Nanobody swaps against a bacterial PqqD family protein

The target is a bacterial PqqD family protein: MAKENIYRKKDEIVARKIADETILVPIRGKLADMQRIFSLNPVADFIWTQLEKETPVEKILSLMIDEFDVEEKKAEEDLLELIDDFLTENLIEKVA

The starting nanobody is: EVQLVESGGGLVQAGGSLRLSCVASGIIRLYAERAWYRQPPGNERDWVATIDVLDTDYADSVKGRFTVSRDNAKNTLYLQMNSLEPEDTATYYCWDDGKDIWGQGTLVTVSS

Computed backbone of the complex, before any changes:
Amino acid sequence: MAKENIYRKKDEIVARKIADETILVPIRGKLADMQRIFSLNPVADFIWTQLEKETPVEKILSLMIDEFDVEEKKAEEDLLELIDDFLTENLIEKVA
Amino acid sequence: EVQLVESGGGLVQAGGSLRLSCVASGIIRLYAERAWYRQPPGNERDWVATIDVLDTDYADSVKGRFTVSRDNAKNTLYLQMNSLEPEDTATYYCWDDGKDIWGQGTLVTVSS
């Protein structure tokens, strides 16, 4: 996975704030998929928000490091794994 | 790679309480369903409790005594075990549905 890659949220994913958590609800075939609901921890919620702007992964990493007091190597590993998780669960798609 | 680490097990007298923790590695986490299982000595692994994004569920044998909860800011899943009985003796495991991974387990021994 190249860090210059750009991803975006899929249109069928609805995000809601419930009890201080961001909940992602995939809507497939015009109905919500209640069996595949996801919760984001605070850092993942921040990353999800950055995907709205079609931001390269490397820029998202720098924004994450600036926003949170986290070690860069660990942050990079976790970010790439999260992107892969989003792709596996069909929550995002590669733009270019 | 994500790893799950359980802790909080130990030896406790019947009627006692323990709180188990399951910490997921990393600082960025996507969560779906998570669960606690237990494996009594010499037996198969049994379901104990599930925490979904919006709901919780419990095995009949632990209802009213065990409570599952989460703190996603700490990437931690909890199991509060009250009114422990010798039959609760087992190695307790957490499980993450999204990654289909298990922790290494934490041993709980309940003495009479």
């Amino acid at each position: 996975m190249a860090k210059e890659n750009i991803y975006r949220k899929k249109d069928e994913i609805v995000a809601r704030k419930i009890a201080d958590e961001t909940i992602l609800v995939p809507i497939r075939g015009k109905l919500a998929d209640m069996q595949r609901i996801f919760s984001l921890n605070p850092v993942a919620d921040f990353i999800w928000t950055q995907l709205e702007k079609e931001t390269p992964v490397e820029k998202i990493l720098s924004l994450m490091i600036d926003e949170f007091d986290v070690e860069e190597k660990k942050a990079e590993e976790d970010l790439l794994e999260l992107i892969d998780d989003f792709l596996t669960e069909n929550l995002i798609e590669k733009v270019a | 790679e994500v790893q799950l680490v359980e802790s909080g097990g130990g030896l406790v007298q019947a009627g006692g309480s323990l709180r188990l923790s399951c910490v997921a590695s990393g600082i960025i986490r996507l969560y779906a369903e998570r669960a606690w299982y237990r494996q009594p000595p010499g037996n198969e692994r049994d379901w104990v409790a599930t925490i979904d994004v919006l709901d919780t569920d419990y095995a009949d044998s632990v209802k009213g005594r065990f409570t599952v909860s989460r703190d996603n800011a700490k990437n931690t899943l909890y199991l509060q075990m009250n009114s422990l009985e010798p039959e609760d003796t087992a190695t307790y495991y957490c499980w993450d549905d999204g990654k289909d991974i298990w922790g290494q387990g934490t041993l709980v021994t309940v003495s009479s």

The binder's CDR1 runs along target strand residues Phe38 to Leu40, hydrogen-bonds to Asn41 and reaches hydrophobic patches among the helices. CDR2 rests on target Ile23 and Ile37, while CDR3 meets the acidic Glu81 and Asp85. Numbering is sequential along each chain, and swaps always name binder residues. All structures and effects on binding are computational predictions, not measurements.

The first round combines Ile27Leu, Glu33Leu and Asp97Tyr. Ile27 touches target Met64, Val70, Ala75 and Asp78, Glu33 has no steady partner, and Asp97 pairs with target Arg36. The variant behaves as a badly compromised binder in the prediction. No reliable pose emerges to explain why.

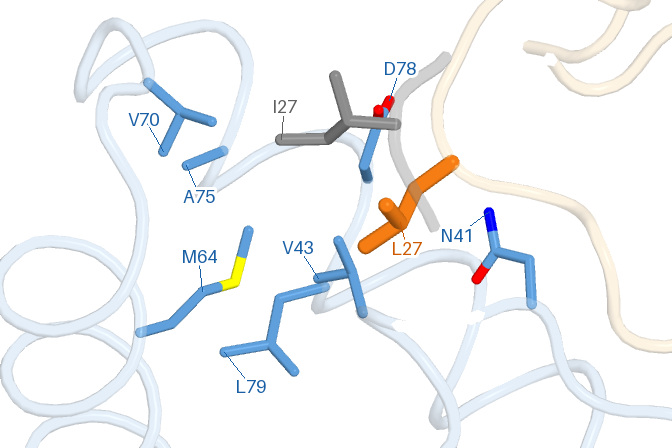
Ile27Leu overlaid on the earlier pose near target Met64 and Val70, with the old side chain gray, the new orange and target residues blue. These views use one predicted model apiece and draw its polar contacts as dashes; only those that persist from model to model count as bonds in the text.

Next come Ile28Gln, Arg29Leu and Lys99Arg. Ile28 fills a pocket including target Val43, Ile47 and Leu82, Arg29 holds target Asn41 through its backbone, and Lys99 pairs with target Glu81 and Asp85. This binder is predicted to fall far short of the start. Its placement is uncertain, but burying a polar amide in that greasy pocket may be costly.

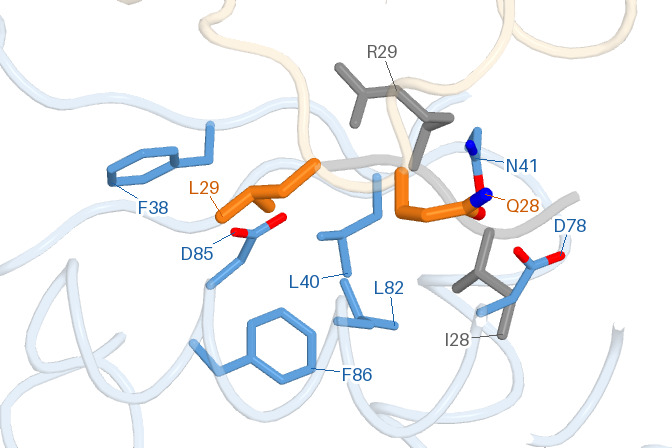
Ile28Gln and Arg29Leu near target Asn41, Asp78 and Leu82.

Leu30Phe and Leu54Ile alter two leucines, the first against target Phe38, Asp85, Phe86 and Leu91, the second against target Ile37. With these swaps, predicted binding goes down. There is no dependable pose, though with both residues still hydrophobic, shape may be the problem.

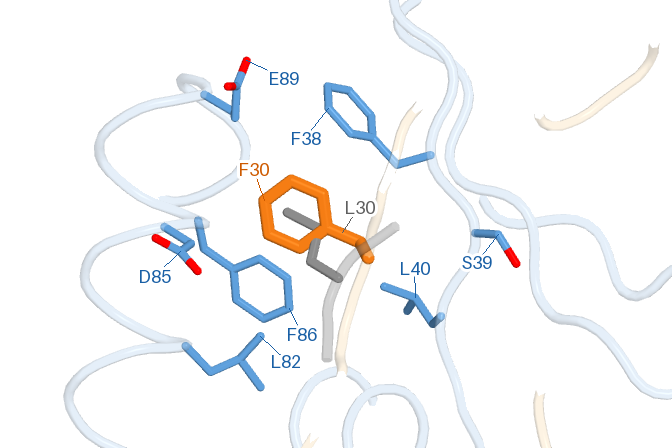
Leu30Phe near target Phe38 and Phe86.

Leu30Trp puts a larger ring on the same Phe38 patch, and Gly98Arg replaces a glycine with no steady contact. The variant is modelled as about equivalent to the start, which is retained. Trp30 adds target Leu40, Leu82 and Glu89, and Arg98 forms a salt bridge with Glu89, while binder Ala73 leaves target Pro42. The added contacts bring no clear benefit.

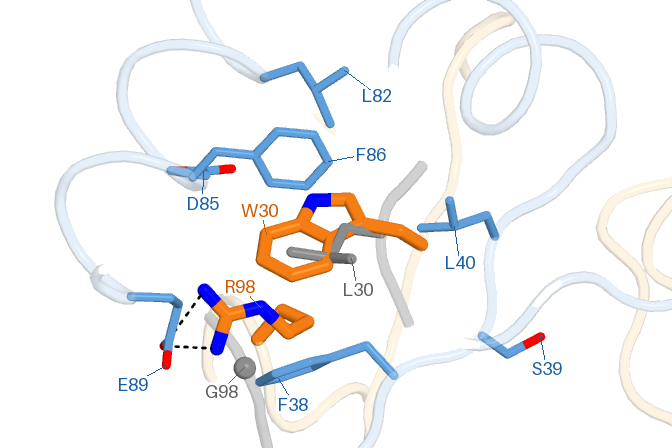
Leu30Trp and Gly98Arg near target Phe38, Leu82 and Glu89.

Ile28Leu, Val53Thr and Gly98Asn change the pocket isoleucine, the valine on target Ile23, Ile37, Phe38 and Ser39, and the free glycine. This binder is expected to underperform the start. Its pose is unresolved, but threonine's hydroxyl may suit the largely nonpolar patch poorly.

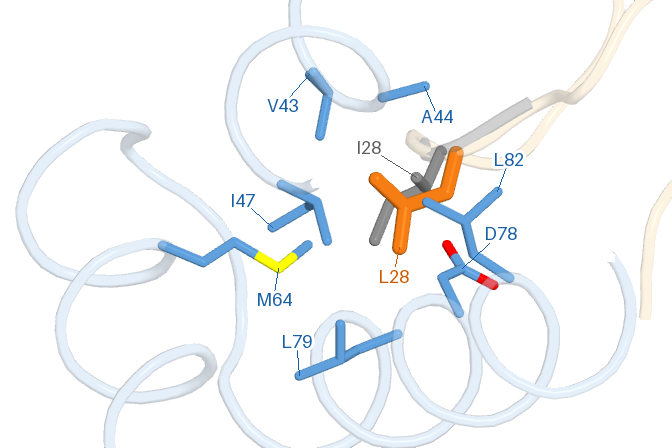
Ile28Leu among target Val43, Ile47 and Leu82.

Ile27Val shortens the side chain on target Met64 and Val70, and Tyr31Ser trims a residue that lies against target Ser39 and bonds to its backbone. Computed binding drops sharply. Lost packing is a plausible cause, with no trustworthy structure to confirm it.

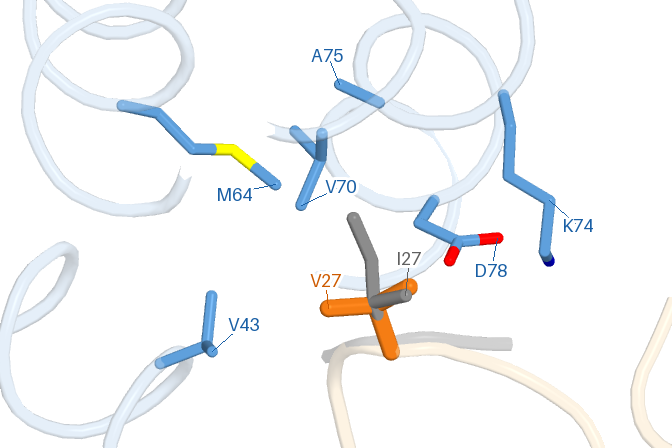
Ile27Val near target Met64, Val70 and Ala75.

Leu30Tyr and Ala32Ser introduce hydroxyls at two positions touching target Phe38. The variant is predicted to be a much poorer binder. It cannot be placed reliably, though the cost of stripping water from those hydroxyls could contribute.

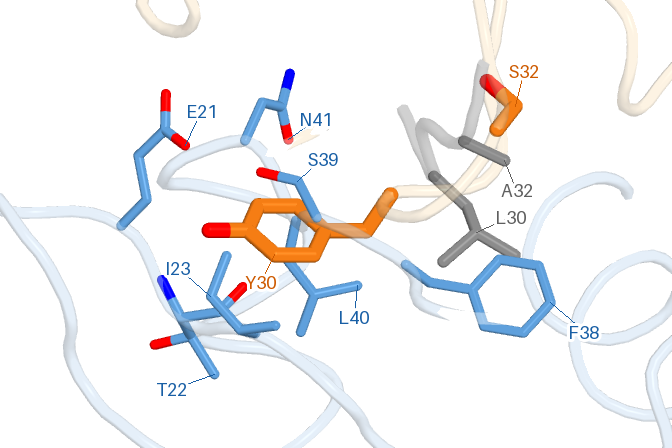
Leu30Tyr and Ala32Ser overlaid on the earlier pose near target Phe38 and Ser39.

Ile28Gly removes the pocket-filling side chain, and Arg29Lys keeps a positive charge beside target Asn41. This binder outperforms the start in the prediction and becomes the best design so far. Gly28 only grazes the pocket, and Lys29 preserves the backbone hydrogen bonds to Asn41. The contacts do not explain the gain; glycine may let the loop bend more comfortably, but neither swap is tested alone.

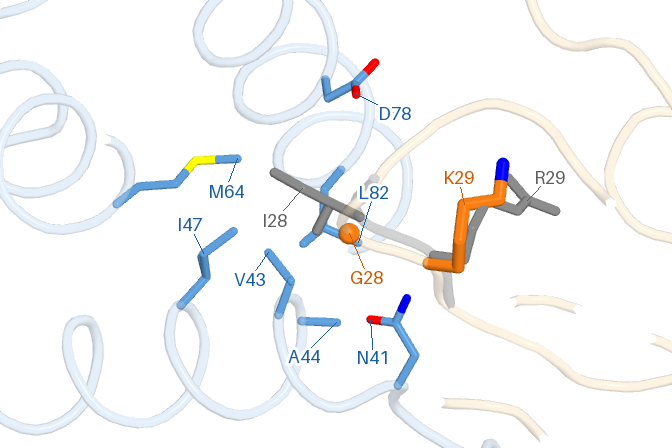
Ile28Gly and Arg29Lys near target Asn41, Val43 and Leu82.

On that design, Ala32Gly removes a methyl from against target Phe38, and Val53Ile adds one beside target Ile23 and Ile37. Predicted binding falls steeply. Gly32 hardly reaches the target, Ile53 keeps the same partners, and binder Asn72 stops resting on target Asn41. A looser CDR1 or a crowded CDR2 could be responsible.

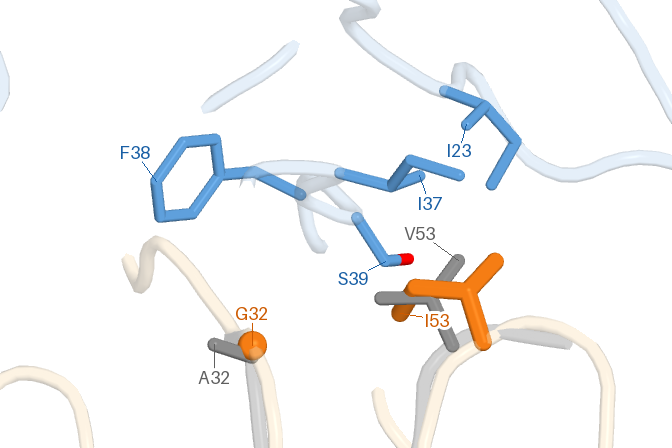
Val53Ile and Ala32Gly near target Ile23, Ile37 and Phe38.

Val53Leu enlarges the same valine, while Lys99Tyr removes the charge paired with target Glu81 and Asp85. The variant is modelled as far weaker than the best design so far. No pose is dependable, but tyrosine cannot supply those salt bridges, which may matter.

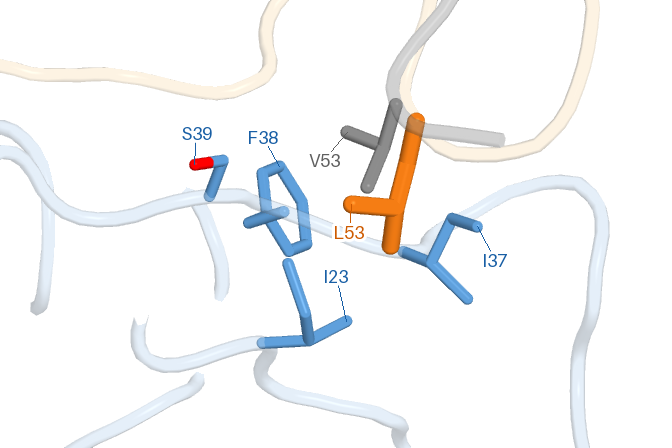
Val53Leu overlaid on the earlier pose near target Ile23 and Ile37.

Gly28Asn returns a side chain to the lightly touched pocket, and Val53Pro puts a ring on the target's Ile23 patch. This binder is predicted to trail the best design so far by a wide margin. Asn28 contacts target Val43, Ala44, Ile47, Asp78 and Leu82, while Pro53 keeps valine's partners. As with glutamine, a buried amide is a reasonable suspect.

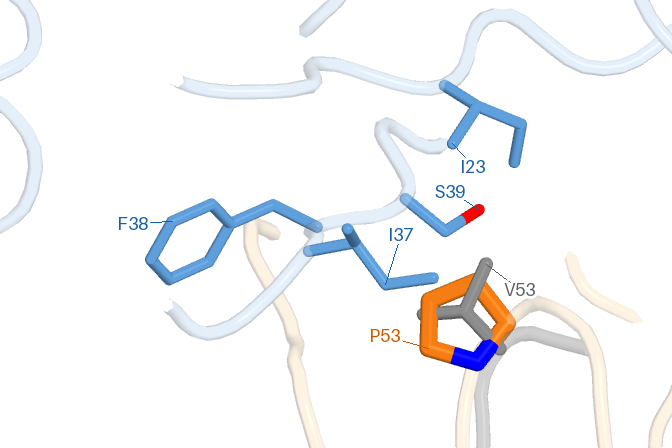
Val53Pro near target Ile23, Ile37 and Phe38.

Ile27Lys, Tyr31Phe and Leu54Phe change residues touching target Met64, Ser39 and Ile37, respectively. Expected binding goes down heavily. The pose is uncertain, although a charge would probably be unwelcome against target Met64 and Val70.

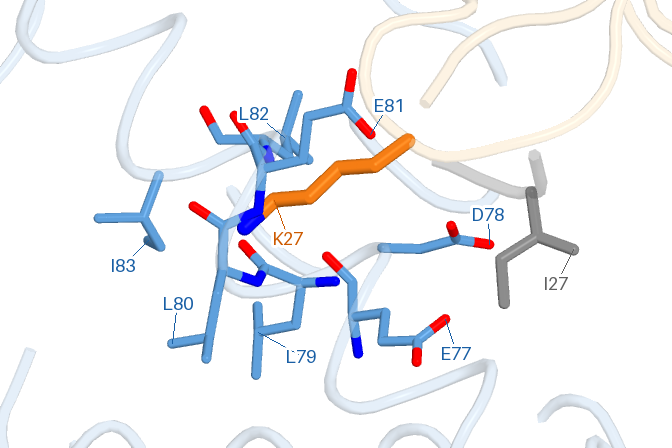
Ile27Lys overlaid on the earlier pose near target Asp78 and Glu81.

Ile27Leu, Val53Pro and Gly98Pro revisit the target's Met64 and Ile23 patches and the unengaged CDR3 glycine. The variant behaves as an improved binder in the prediction, and all three swaps carry forward. Leu27 adds target Lys74 and Ala75, Pro53 holds the same patch, and Pro98 meets target Glu89. Binder Asp97 also regains its salt bridge to target Arg36. Broader packing and stiffer loops may both help. Leu27 and Pro53 each appeared in a losing combination, so those losses probably reflect the accompanying swaps or the surrounding sequence.

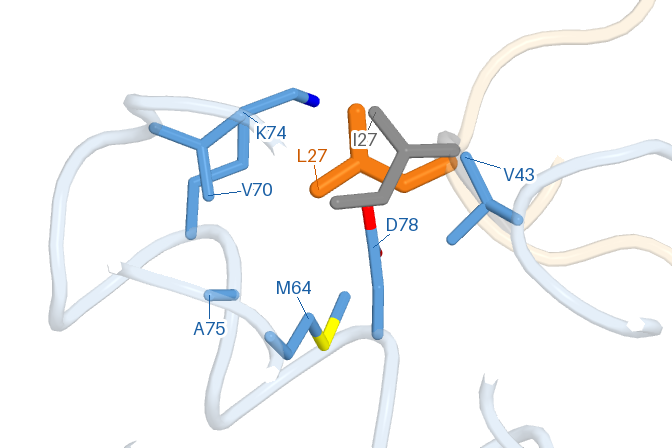
Ile27Leu near target Met64, Val70, Lys74 and Ala75.

Leu27Ile restores isoleucine on that helical patch, and Lys29Phe replaces the residue whose backbone binds target Asn41. This binder is computed to underperform the best design so far severely. Ile27 loses target Lys74, Phe29 keeps the backbone bonds and leans on Asn41, and binder Lys99 loses its packing against target Glu81 and Asp85. Since Ile27 served in earlier leading designs, losing a positive charge near the acidic helix may be the larger cost.

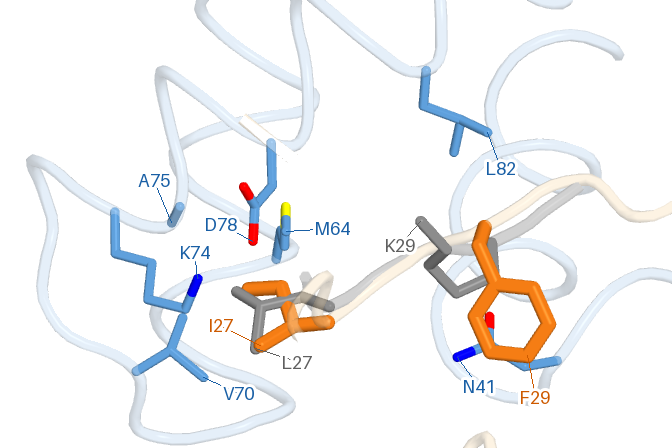
Leu27Ile and Lys29Phe near target Asn41, Lys74 and Asp78.

Gly26Phe, Gly28Arg and Arg34Asn replace residues that only brush the target, at Lys74 and Asp78, the pocket, and Ser39, respectively. Predicted binding drops a long way. None of the new residues makes substantial contact. Binder Lys29 now pairs with target Asp78 and Glu81, while binder Leu27 loses target Asn41, Met64 and Val70. Bulk in place of the glycines seems to displace the loop.

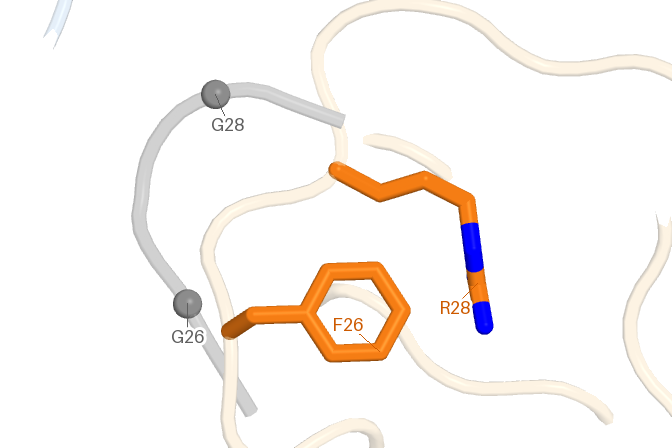
Gly28Arg and Gly26Phe, with the old binder overlaid on the new pose.

Gly26Ser adds a small side chain beside target Lys74 and Asp78, and Asp97Tyr removes the partner of target Arg36. The variant is predicted to be a better binder, and both swaps are kept. Ser26 touches the target only lightly and Tyr97 has no steady contact, but the backbone of binder Ser25 gains a hydrogen bond to target Lys74. A subtle loop adjustment may be the benefit, and the Arg36 salt bridge appears dispensable.

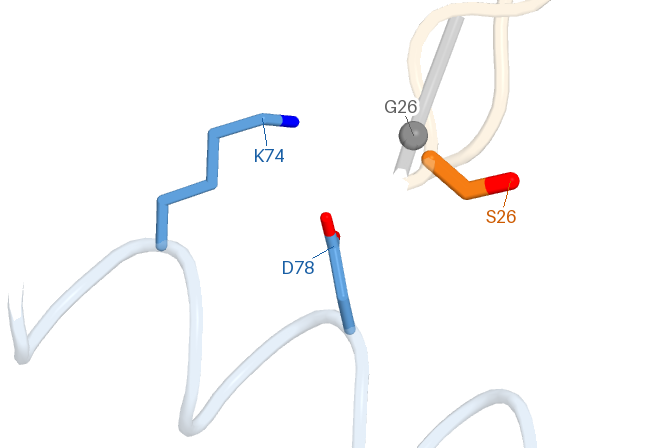
Gly26Ser near target Lys74 and Asp78.

Leu30Met and Ala32Trp change two residues on target Phe38, with Leu30 also touching target Phe86 and Leu91. This binder is expected to do far worse than the best design so far. Met30 adds target Leu40, and Trp32 reaches target Gln35 and Arg36, hydrogen-bonding to the Gln35 backbone. Binder Val2, however, loses its backbone bond to target Glu81. Accommodating the large indole may shift the binder unfavorably.

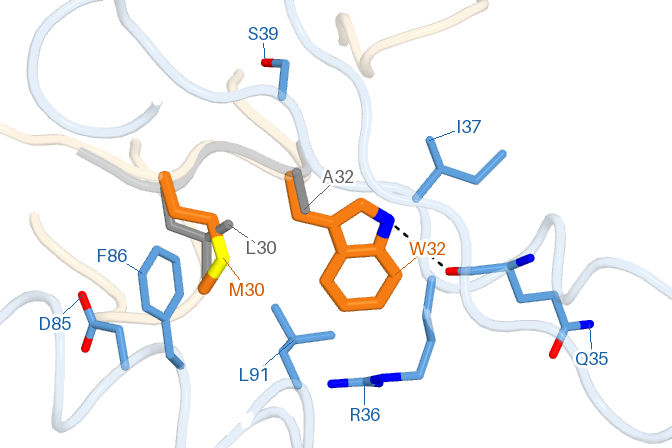
Leu30Met and Ala32Trp near target Gln35, Arg36 and Phe86.

The best design overall carries Gly26Ser, Ile27Leu, Ile28Gly, Arg29Lys, Val53Pro, Asp97Tyr and Gly98Pro. It has a confidently modelled interface and is predicted to bind far better than the start.

Its sequence is: EVQLVESGGGLVQAGGSLRLSCVASSLGKLYAERAWYRQPPGNERDWVATIDPLDTDYADSVKGRFTVSRDNAKNTLYLQMNSLEPEDTATYYCWDYPKDIWGQGTLVTVSS

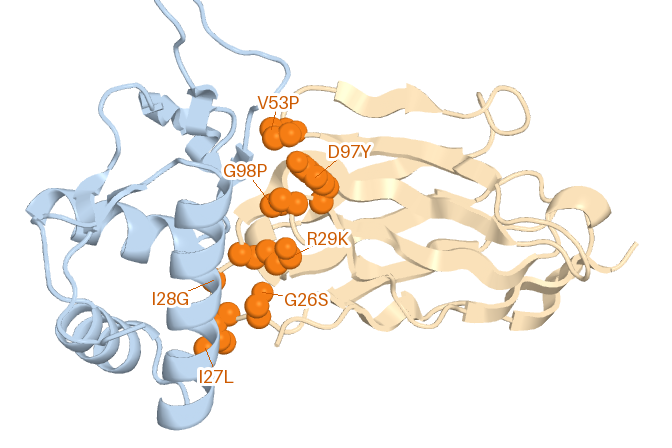
The final complex, with the target pale blue, the binder pale orange and side chains that differ from the start as orange spheres.

The predictions favor a binder whose CDR1 backbone, at positions 27, 29 and 31, hydrogen-bonds to target Asp78, Asn41 and Ser39. Around those bonds they favor Leu27 on target Met64 and Val70, Leu30 and a small Ala32 on target Phe38, a small residue at 26, glycine at 28 and lysine at 29. Beyond CDR1, the preferred design sets a compact Pro53 on target Ile23 and Ile37, Pro98 on target Glu89, and Lys99 against target Glu81 and Asp85. Its framework residues Arg70, Asn72 and Asn75 add polar links to target Glu21, Ser39 and Asn41.

Because the swaps come in groups, individual preferences remain inferences. The predictions disfavor combinations that put an amide or arginine at binder position 28, shorten or charge 27, replace Ala32, enlarge 53, or remove the positive charge at 29 or 99. On this target, preserving the path of CDR1 appears to matter more than filling every pocket.